Side-chain replacements in a minibinder for a DUF222 domain-containing protein

The target was a DUF222 domain-containing protein from Microbacteriaceae: MNPTSLNYVSHAVSAATSVADSIEGEIERARTLRLSGRPHHAVVAALSARMRCSDSTLVPGVRRVLLEAECSLEAGLAQLEIGNIDEAKTELERAGADGGVHLSPASRREYRDALVQAREQAWYSA

The starting binder had 64 residues: MSDDEILEALRRAARGDADAVRELVRYGVEQGVPGAEIIASQPLTPEELDEVAEAMQEVLVRMS

Computed backbone of the complex, before any changes:
């Protein structure tokens, strides 16, 4: 293997990891914003992170799908806190696509709880 | 984008300008900076930041 070629491959992997790590950081910031009572900011962080993930050529497709699902979950949770039930359901449906296979086990639990909460909120708002 | 351009884009976003929101997100992608940090870095009061956040989330939802 040509050392120069190996250096380019190693650099490209590092750059892709950095972008994906930055998106993961924004997801965690969205969670922190939501839990600290700033759900509008949380939606902005989560949806902008998802857009970055979708628009980036550096995020591998498998990781992109996982990150997009986690962004959608945080956005849905934040929309529930705001009281935007229809918007929350839309984001939760995106997060739980394919039976929630793209969410971590912990996130899948939050997803299921959020669906129950969304149904309860819709009932009381009717 | 300069600080003045970012602030103007935030002002446009607060008025519901979807192009401004896309510009801000694109800028964050190009700089490798989370969108929330771009907003927080501006000389805005907490009340102004909340107003911008509410307007931006409404636009981002429509863009989704």

The site was almost entirely helical. The target offered a nonpolar patch of Val43, Val44, Leu47 and Met51, with His40, His41 and Gln79 nearby and the charged Glu26, Arg29, Arg50 and Arg52 around it. Every structure and binding outcome here was computed rather than measured. Each design made replacements in the baseline, the best binder up to that point.

1. E37L+S64R changed Glu37, which had no lasting target contact, and the terminal Ser64, which hydrogen-bonded to target Arg50. The complex was predicted to form far less readily, and no reliable binding mode emerged. Arginine may have been unwelcome near the target's own arginines.

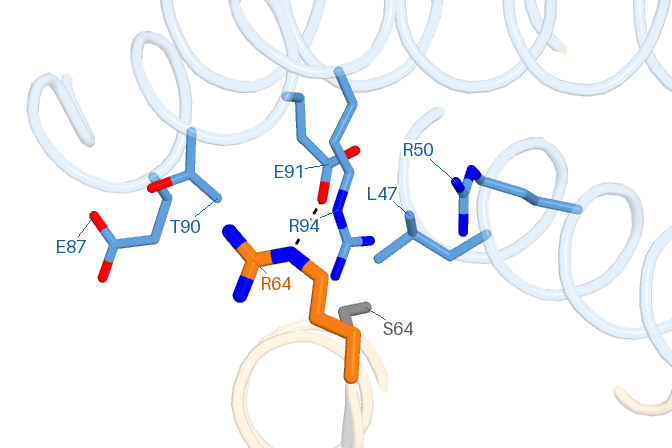
S64R near target Arg50, Glu91 and Arg94, with the old side chain gray, the new one orange and target residues blue. Each close-up shows one of several predicted models, with close polar atoms joined by dashes; only those that persist from model to model count as bonds in the text.

2. A36K+M56L altered Ala36, which lay against target Arg29, and Met56, which rested on target Val44. Predicted affinity stood far below the baseline's, with the binder's placement uncertain. Lysine could have been repelled by Arg29, though the change at 56 may also have mattered.

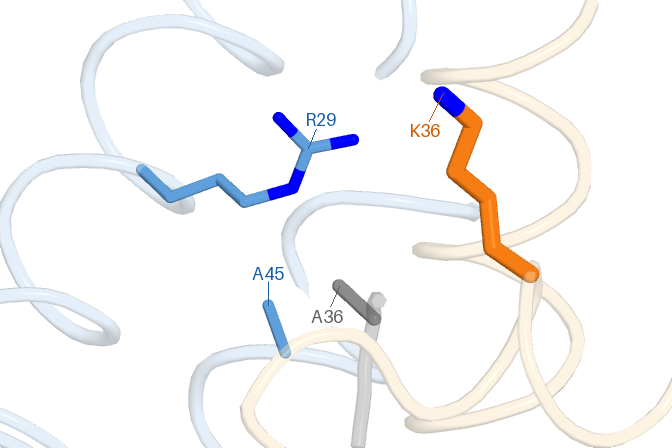
A36K overlaid on the earlier pose, with target Arg29 and Ala45.

3. V29M+I38R replaced Val29, which touched target Arg52, and Ile38, which had no consistent partner on the target. Modelled engagement was greatly reduced. Without a dependable structure, the contacts offered no explanation.

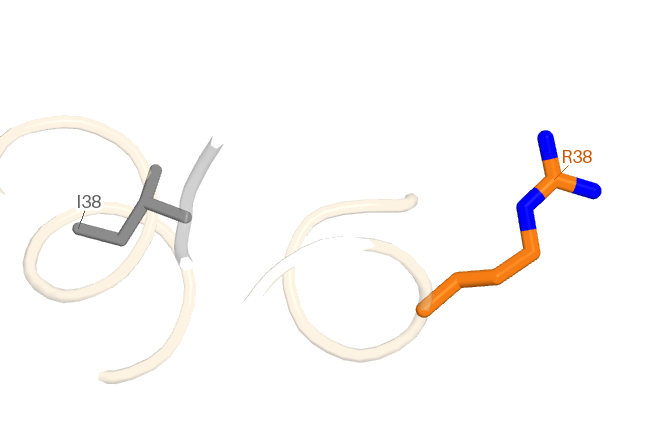
I38R overlaid on the earlier pose, with no target residue near enough to show.

4. V29Y+V61P changed the same Val29 and also Val61, which grazed target Leu47, Gln79 and Glu87. This binder was expected to associate much less readily, and could not be docked convincingly. Proline lacks the amide hydrogen a helix needs, so it may have disturbed the end of helix 4.

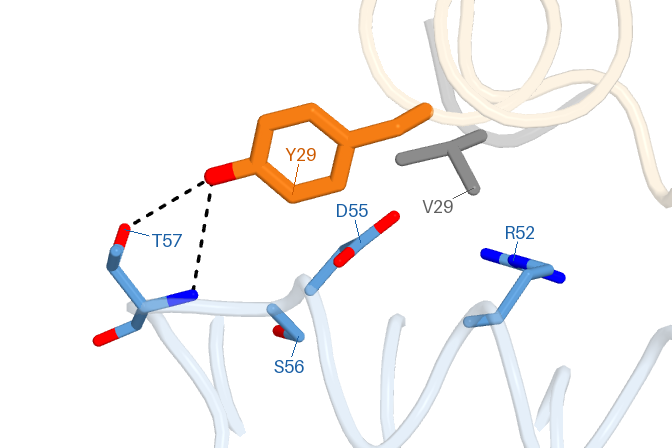
V29Y with target Arg52, Asp55, Ser56 and Thr57.

5. P34W+L60M altered loop residue Pro34, against target Glu26, and Leu60, against target Val44 and Leu47. Computed affinity was about level with the baseline, which was kept. Trp34 added target Arg52 to its partners and Met60 added Ser48, while binder Ala36 left Arg29. Flexible, nonpolar methionine apparently could do leucine's job.

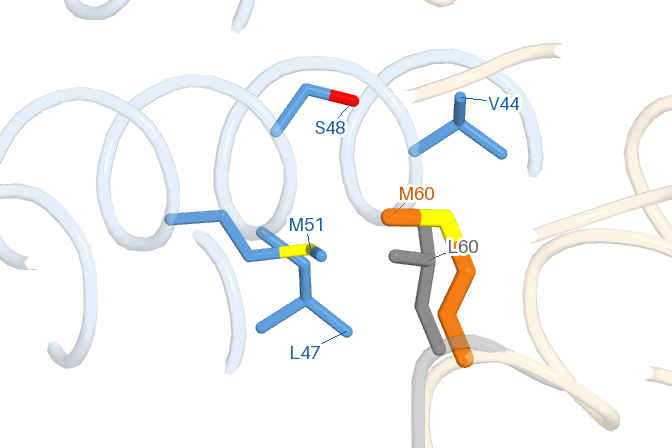
L60M with target Val44, Leu47, Ser48 and Met51.

6. A36N+S64L replaced the alanine beside target Arg29 and the serine bonded to target Arg50. Predicted engagement was reduced. Asn36 met target Ala45 instead, while Leu64 lay on Leu47 and Met51 and made a backbone hydrogen bond to Arg94. The new packing perhaps did not repay the loss of the original contacts.

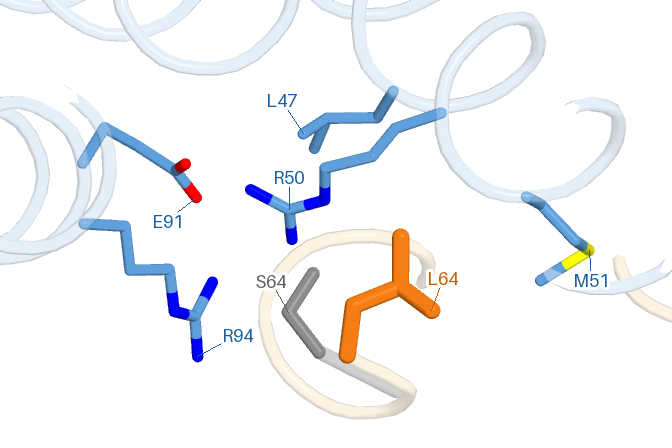
S64L with target Leu47, Arg50, Met51 and Arg94.

7. G32Q+E54K changed loop residue Gly32, which skimmed target Ser22 and Arg52, and Glu54, which leaned on target His40. The complex was predicted to form far less readily, with no trustworthy arrangement. The loop may have needed backbone angles that suit glycine, although this pairing could not establish that.

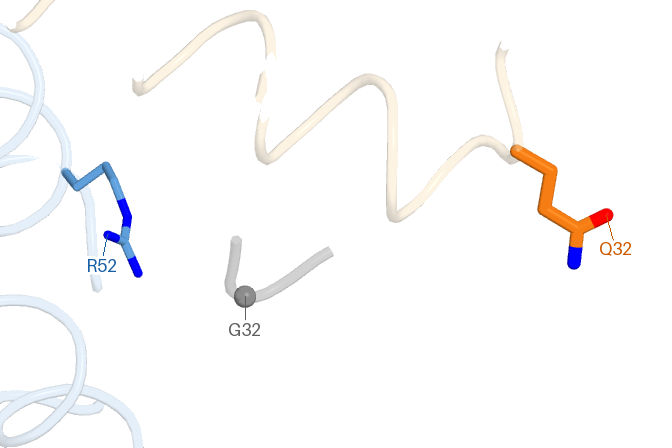
G32Q overlaid on the earlier pose, with target Arg52.

8. G28P+A36V altered Gly28, which made no regular target contact, and Ala36, next to target Arg29. Expected affinity fell far below the baseline's, and the binding mode was unresolved. Proline inside helix 2 was a plausible cause, and branched valine is also a poorer helix former than alanine.

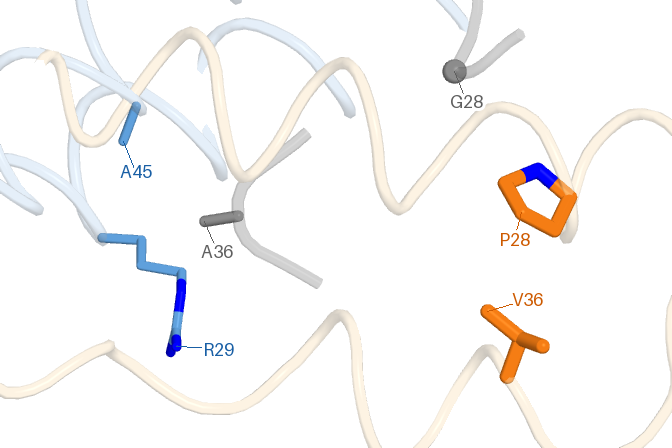
A36V and G28P overlaid on the earlier pose, with target Arg29 and Ala45.

9. G35R+E54D replaced Gly35, which brushed target Glu26 and Ser48, and Glu54, against target His40. Modelled engagement dropped sharply, leaving no credible complex. There may have been no room for arginine where helix 3 approached the target so closely.

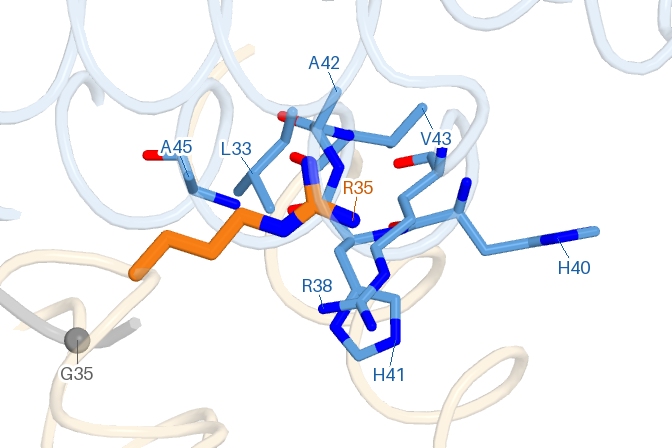
G35R overlaid on the earlier pose, with target Leu33, His41 and Ala45 among those shown.

10. R22E+L60H changed Arg22, which had no persistent target contact, and Leu60, on target Val44 and Leu47. Association was predicted to be much less favorable, and the binder found no well-defined position. Polar histidine probably suited that nonpolar patch poorly, though the charge reversal could have contributed.

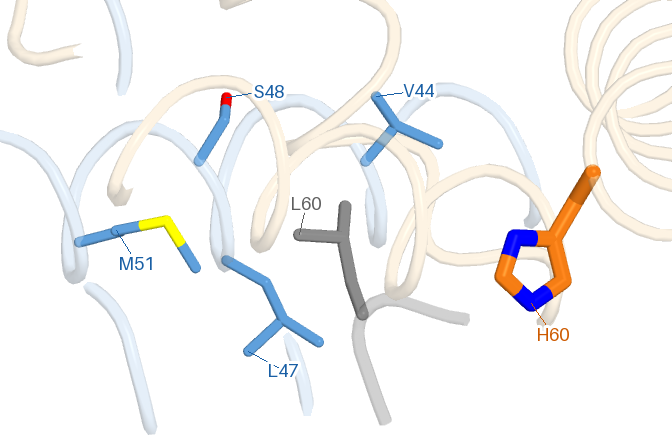
L60H overlaid on the earlier pose, with target Val44, Leu47, Ser48 and Met51.

11. A36S+E37L altered Ala36, against target Arg29, and its noncontacting neighbor Glu37. Predicted affinity stood above the baseline's, and both replacements were carried forward. Ser36 stayed against Arg29 and hydrogen-bonded to it and to target Glu26, whereas Leu37 made no lasting contact. Binder Val25 lost its packing with Met51, and Pro34 loosened from Glu26. A small hydroxyl group plausibly suited the charged pair, but its effect was not isolated.

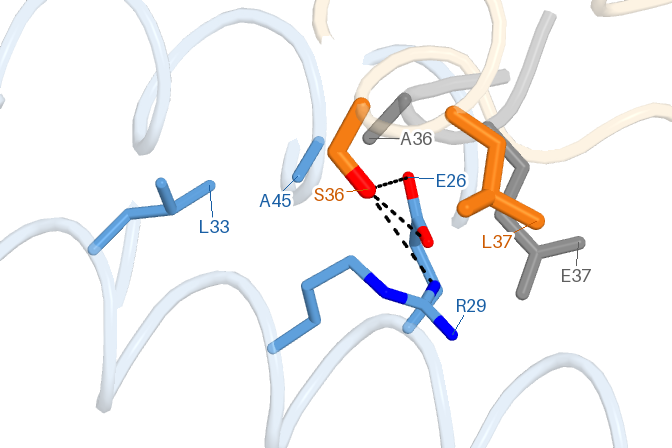
A36S and E37L with target Glu26, Arg29, Leu33 and Ala45.

12. P34S+E54K replaced Pro34, now only grazing target Glu26 and Arg52, and Glu54, on target His40. Computed engagement improved, and this became the baseline. Ser34 hydrogen-bonded to target Ser48, which proline's side chain could not do, and Lys54 kept the His40 contact. The new bond may have helped, and the lysine's acceptance here pointed to G32Q as the likelier problem in design 7.

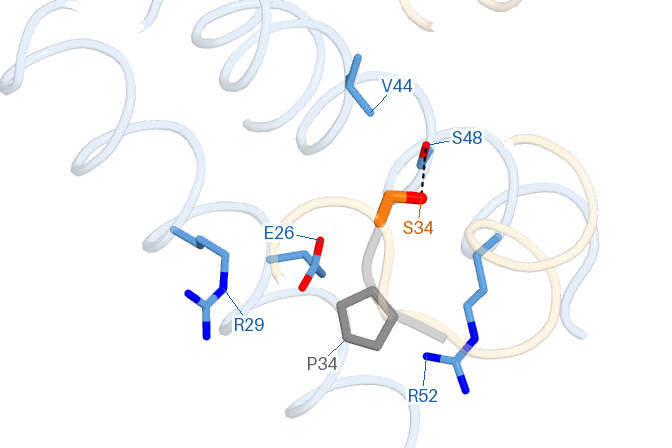
P34S with target Glu26, Arg29, Val44, Ser48 and Arg52.

13. S36W+I39Y changed Ser36, which in this baseline only brushed target Arg29, and Ile39, which lay on target Leu33. The complex was predicted to form more readily, and both replacements were retained. Trp36 spread across target Arg29, Leu33 and Ala45, while Tyr39 lay against His41 and hydrogen-bonded to it. The backbones of binder Gly32 and Gly35 gained hydrogen bonds to Arg52 and Ser48 respectively, although binder Val29 left Ser48. The two rings probably seated helix 3 more snugly.

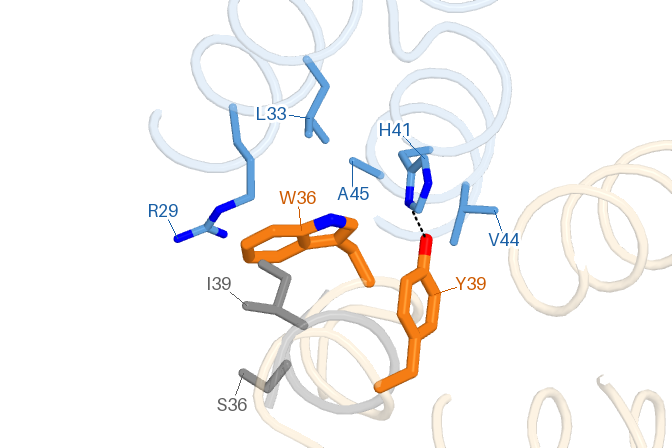
S36W and I39Y, with the old binder overlaid on the new pose, near target Arg29, Leu33, His41 and Ala45.

14. D50E+L60V altered Asp50, hydrogen-bonded to target His41, and Leu60, on target Val44 and Leu47. Predicted affinity stood far below the baseline's. The binder shifted, with Glu50 bonding to target His40 and Val60 moving onto Arg50 and Met51. Binder Val25 regained Met51, but Gln57 left His40 and Ser64 lost its bond to Arg50. Side-chain length seemed to matter for aligning helix 4, at one position or both.

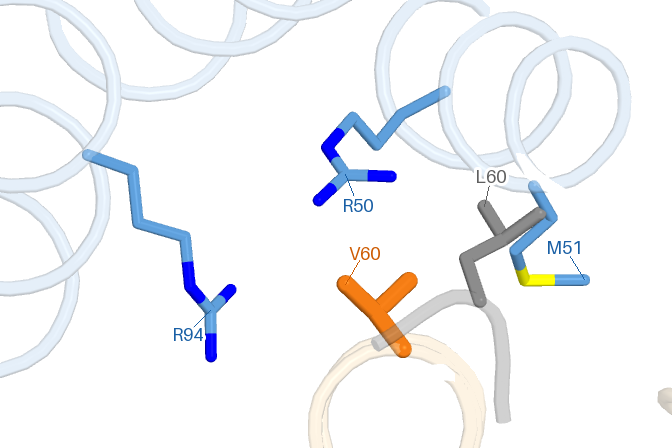
L60V, with the old binder overlaid on the new pose, near target Arg50, Met51 and Arg94.

15. V29M+S64R replaced Val29, now on target Met51, and Ser64, bonded to target Arg50 and, through its backbone, Arg94. Modelled engagement was greatly reduced. Met29 still touched Met51. Arg64 formed a salt bridge with target Glu91, but gave up both of serine's bonds and pressed against the positive Arg94, which likely outweighed the gain.

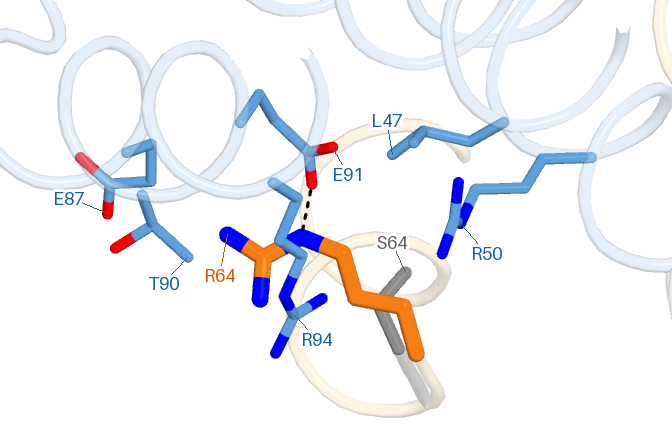
S64R with target Arg50, Glu91 and Arg94.

16. R22Q+Q57A changed the noncontacting Arg22 and also Gln57, which lay on target His40 and Val43 and hydrogen-bonded to Gln79. The complex was expected to form less readily. Gln22 remained uninvolved, and Ala57 reached only Val43. The binder moved, bringing its Val29 onto Ser48, breaking both glycine backbone bonds and parting Trp36 from Ala45. Losing glutamine's reach and polar tip was the likelier cause.

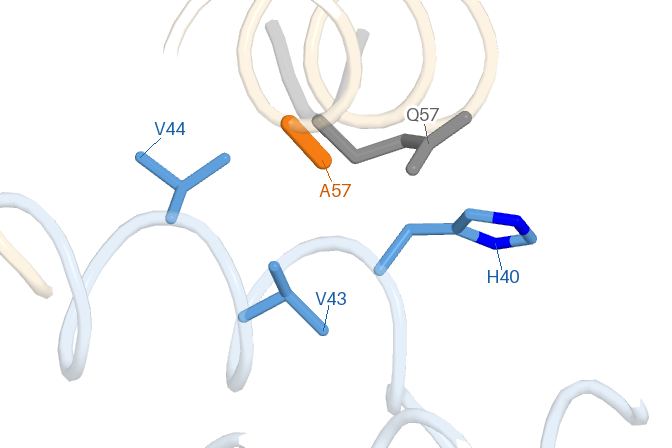
Q57A, with the old binder overlaid on the new pose, near target His40, Val43 and Val44.

17. G28V+S64R altered Gly28, free of stable target contacts, and Ser64, bonded to target Arg50 and Arg94. Computed affinity was below the baseline's. Val28 skimmed target Ser48, and Arg64 touched Thr90 and again paired with Glu91 while crowding Arg94. As the binder shifted, its Val29 met Ser48, Ser34 came off Glu26, and both glycine backbone bonds disappeared. Charge repulsion again seemed a reasonable suspect, though valine's added bulk could have contributed.

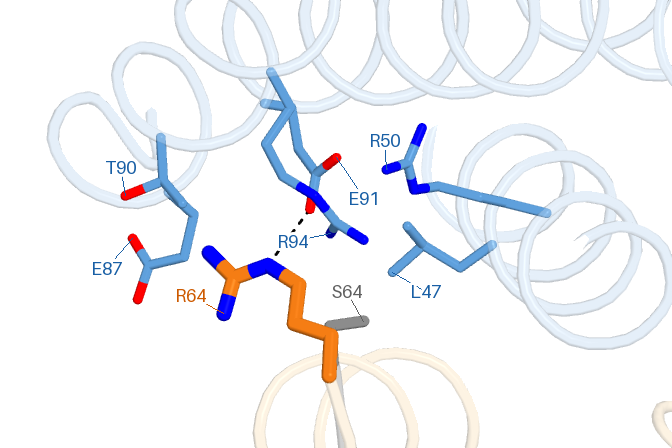
S64R with target Arg50, Thr90, Glu91 and Arg94.

18. W36S+Q57A replaced Trp36, on target Arg29, Leu33 and Ala45, and Gln57, which engaged target His40, Val43 and Gln79. Predicted engagement was reduced. Ser36 hydrogen-bonded to Glu26 and Arg29 and touched Ala45, and binder Leu37 moved onto Arg29, but Ala57 again kept only Val43. Since design 16 shared Q57A and also declined, the cost of removing tryptophan remained unclear.

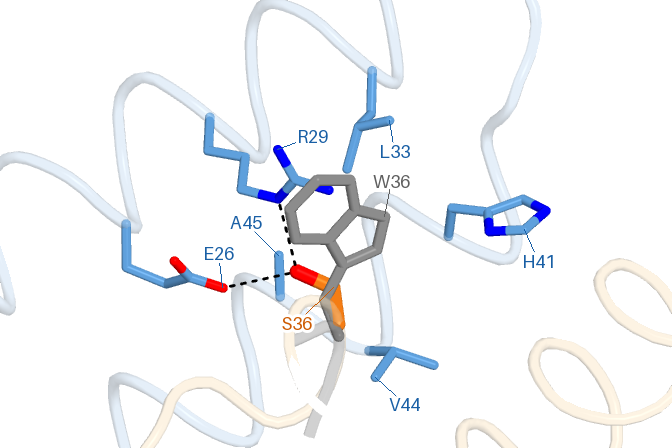
W36S with target Glu26, Arg29, Leu33 and Ala45.

19. W36M+L60W changed the same tryptophan and also Leu60, on target Val44 and Leu47. The complex was predicted to form far less readily, and no convincing structure resulted. Tryptophan may have been too bulky at 60, or methionine a poor substitute for the broad ring at 36.

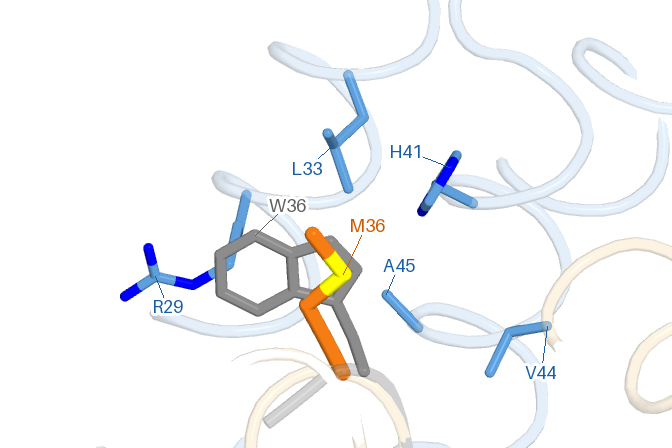
W36M with target Arg29, Leu33, His41, Val44 and Ala45.

The best binder was design 13, which carried P34S+A36W+E37L+I39Y+E54K relative to the start. It was predicted to bind far better than the starting binder, with a confidently modelled interface, and had this sequence: MSDDEILEALRRAARGDADAVRELVRYGVEQGVSGWLIYASQPLTPEELDEVAKAMQEVLVRMS

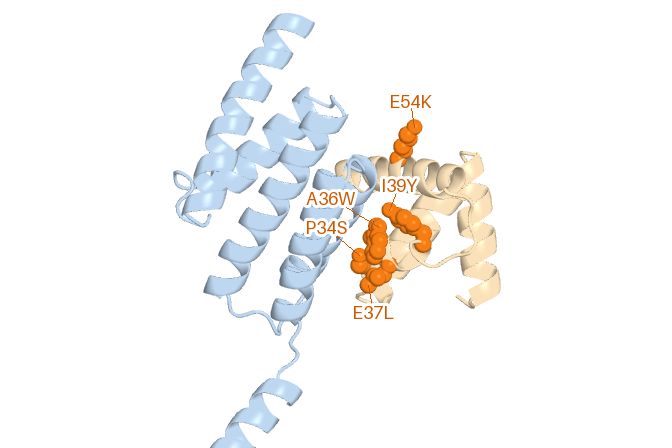
The final complex, with the target pale blue, the binder pale orange and side chains that differ from the start as orange spheres.

What did this target want? Replacements came in pairs, so individual preferences were inferred. Around helix 3, the predictions favored a broad aromatic ring at binder position 36, covering target Arg29, Leu33 and Ala45, and a hydrogen-bonding ring at 39, against target His41. They favored a small polar residue at 34, which ended up bonded to target Glu26, and glycines at 32 and 35, whose backbones reached target Arg52 and Ser48.

Along helix 4, they favored keeping Asp50 for target His41, Gln57 for target His40, Val43 and Gln79, and the terminal Ser64 for target Arg50 and Arg94. Binder Ala53 and Lys54 lay against the target's histidines, while Val29, Met56, Leu60 and Met63 covered its nonpolar patch. Position 60 appeared to need a medium-sized nonpolar side chain, leucine or methionine. The predictions argued against arginine at 64, alanine at 57, valine, histidine or tryptophan at 60, large side chains at 32 or 35, and proline within the helices.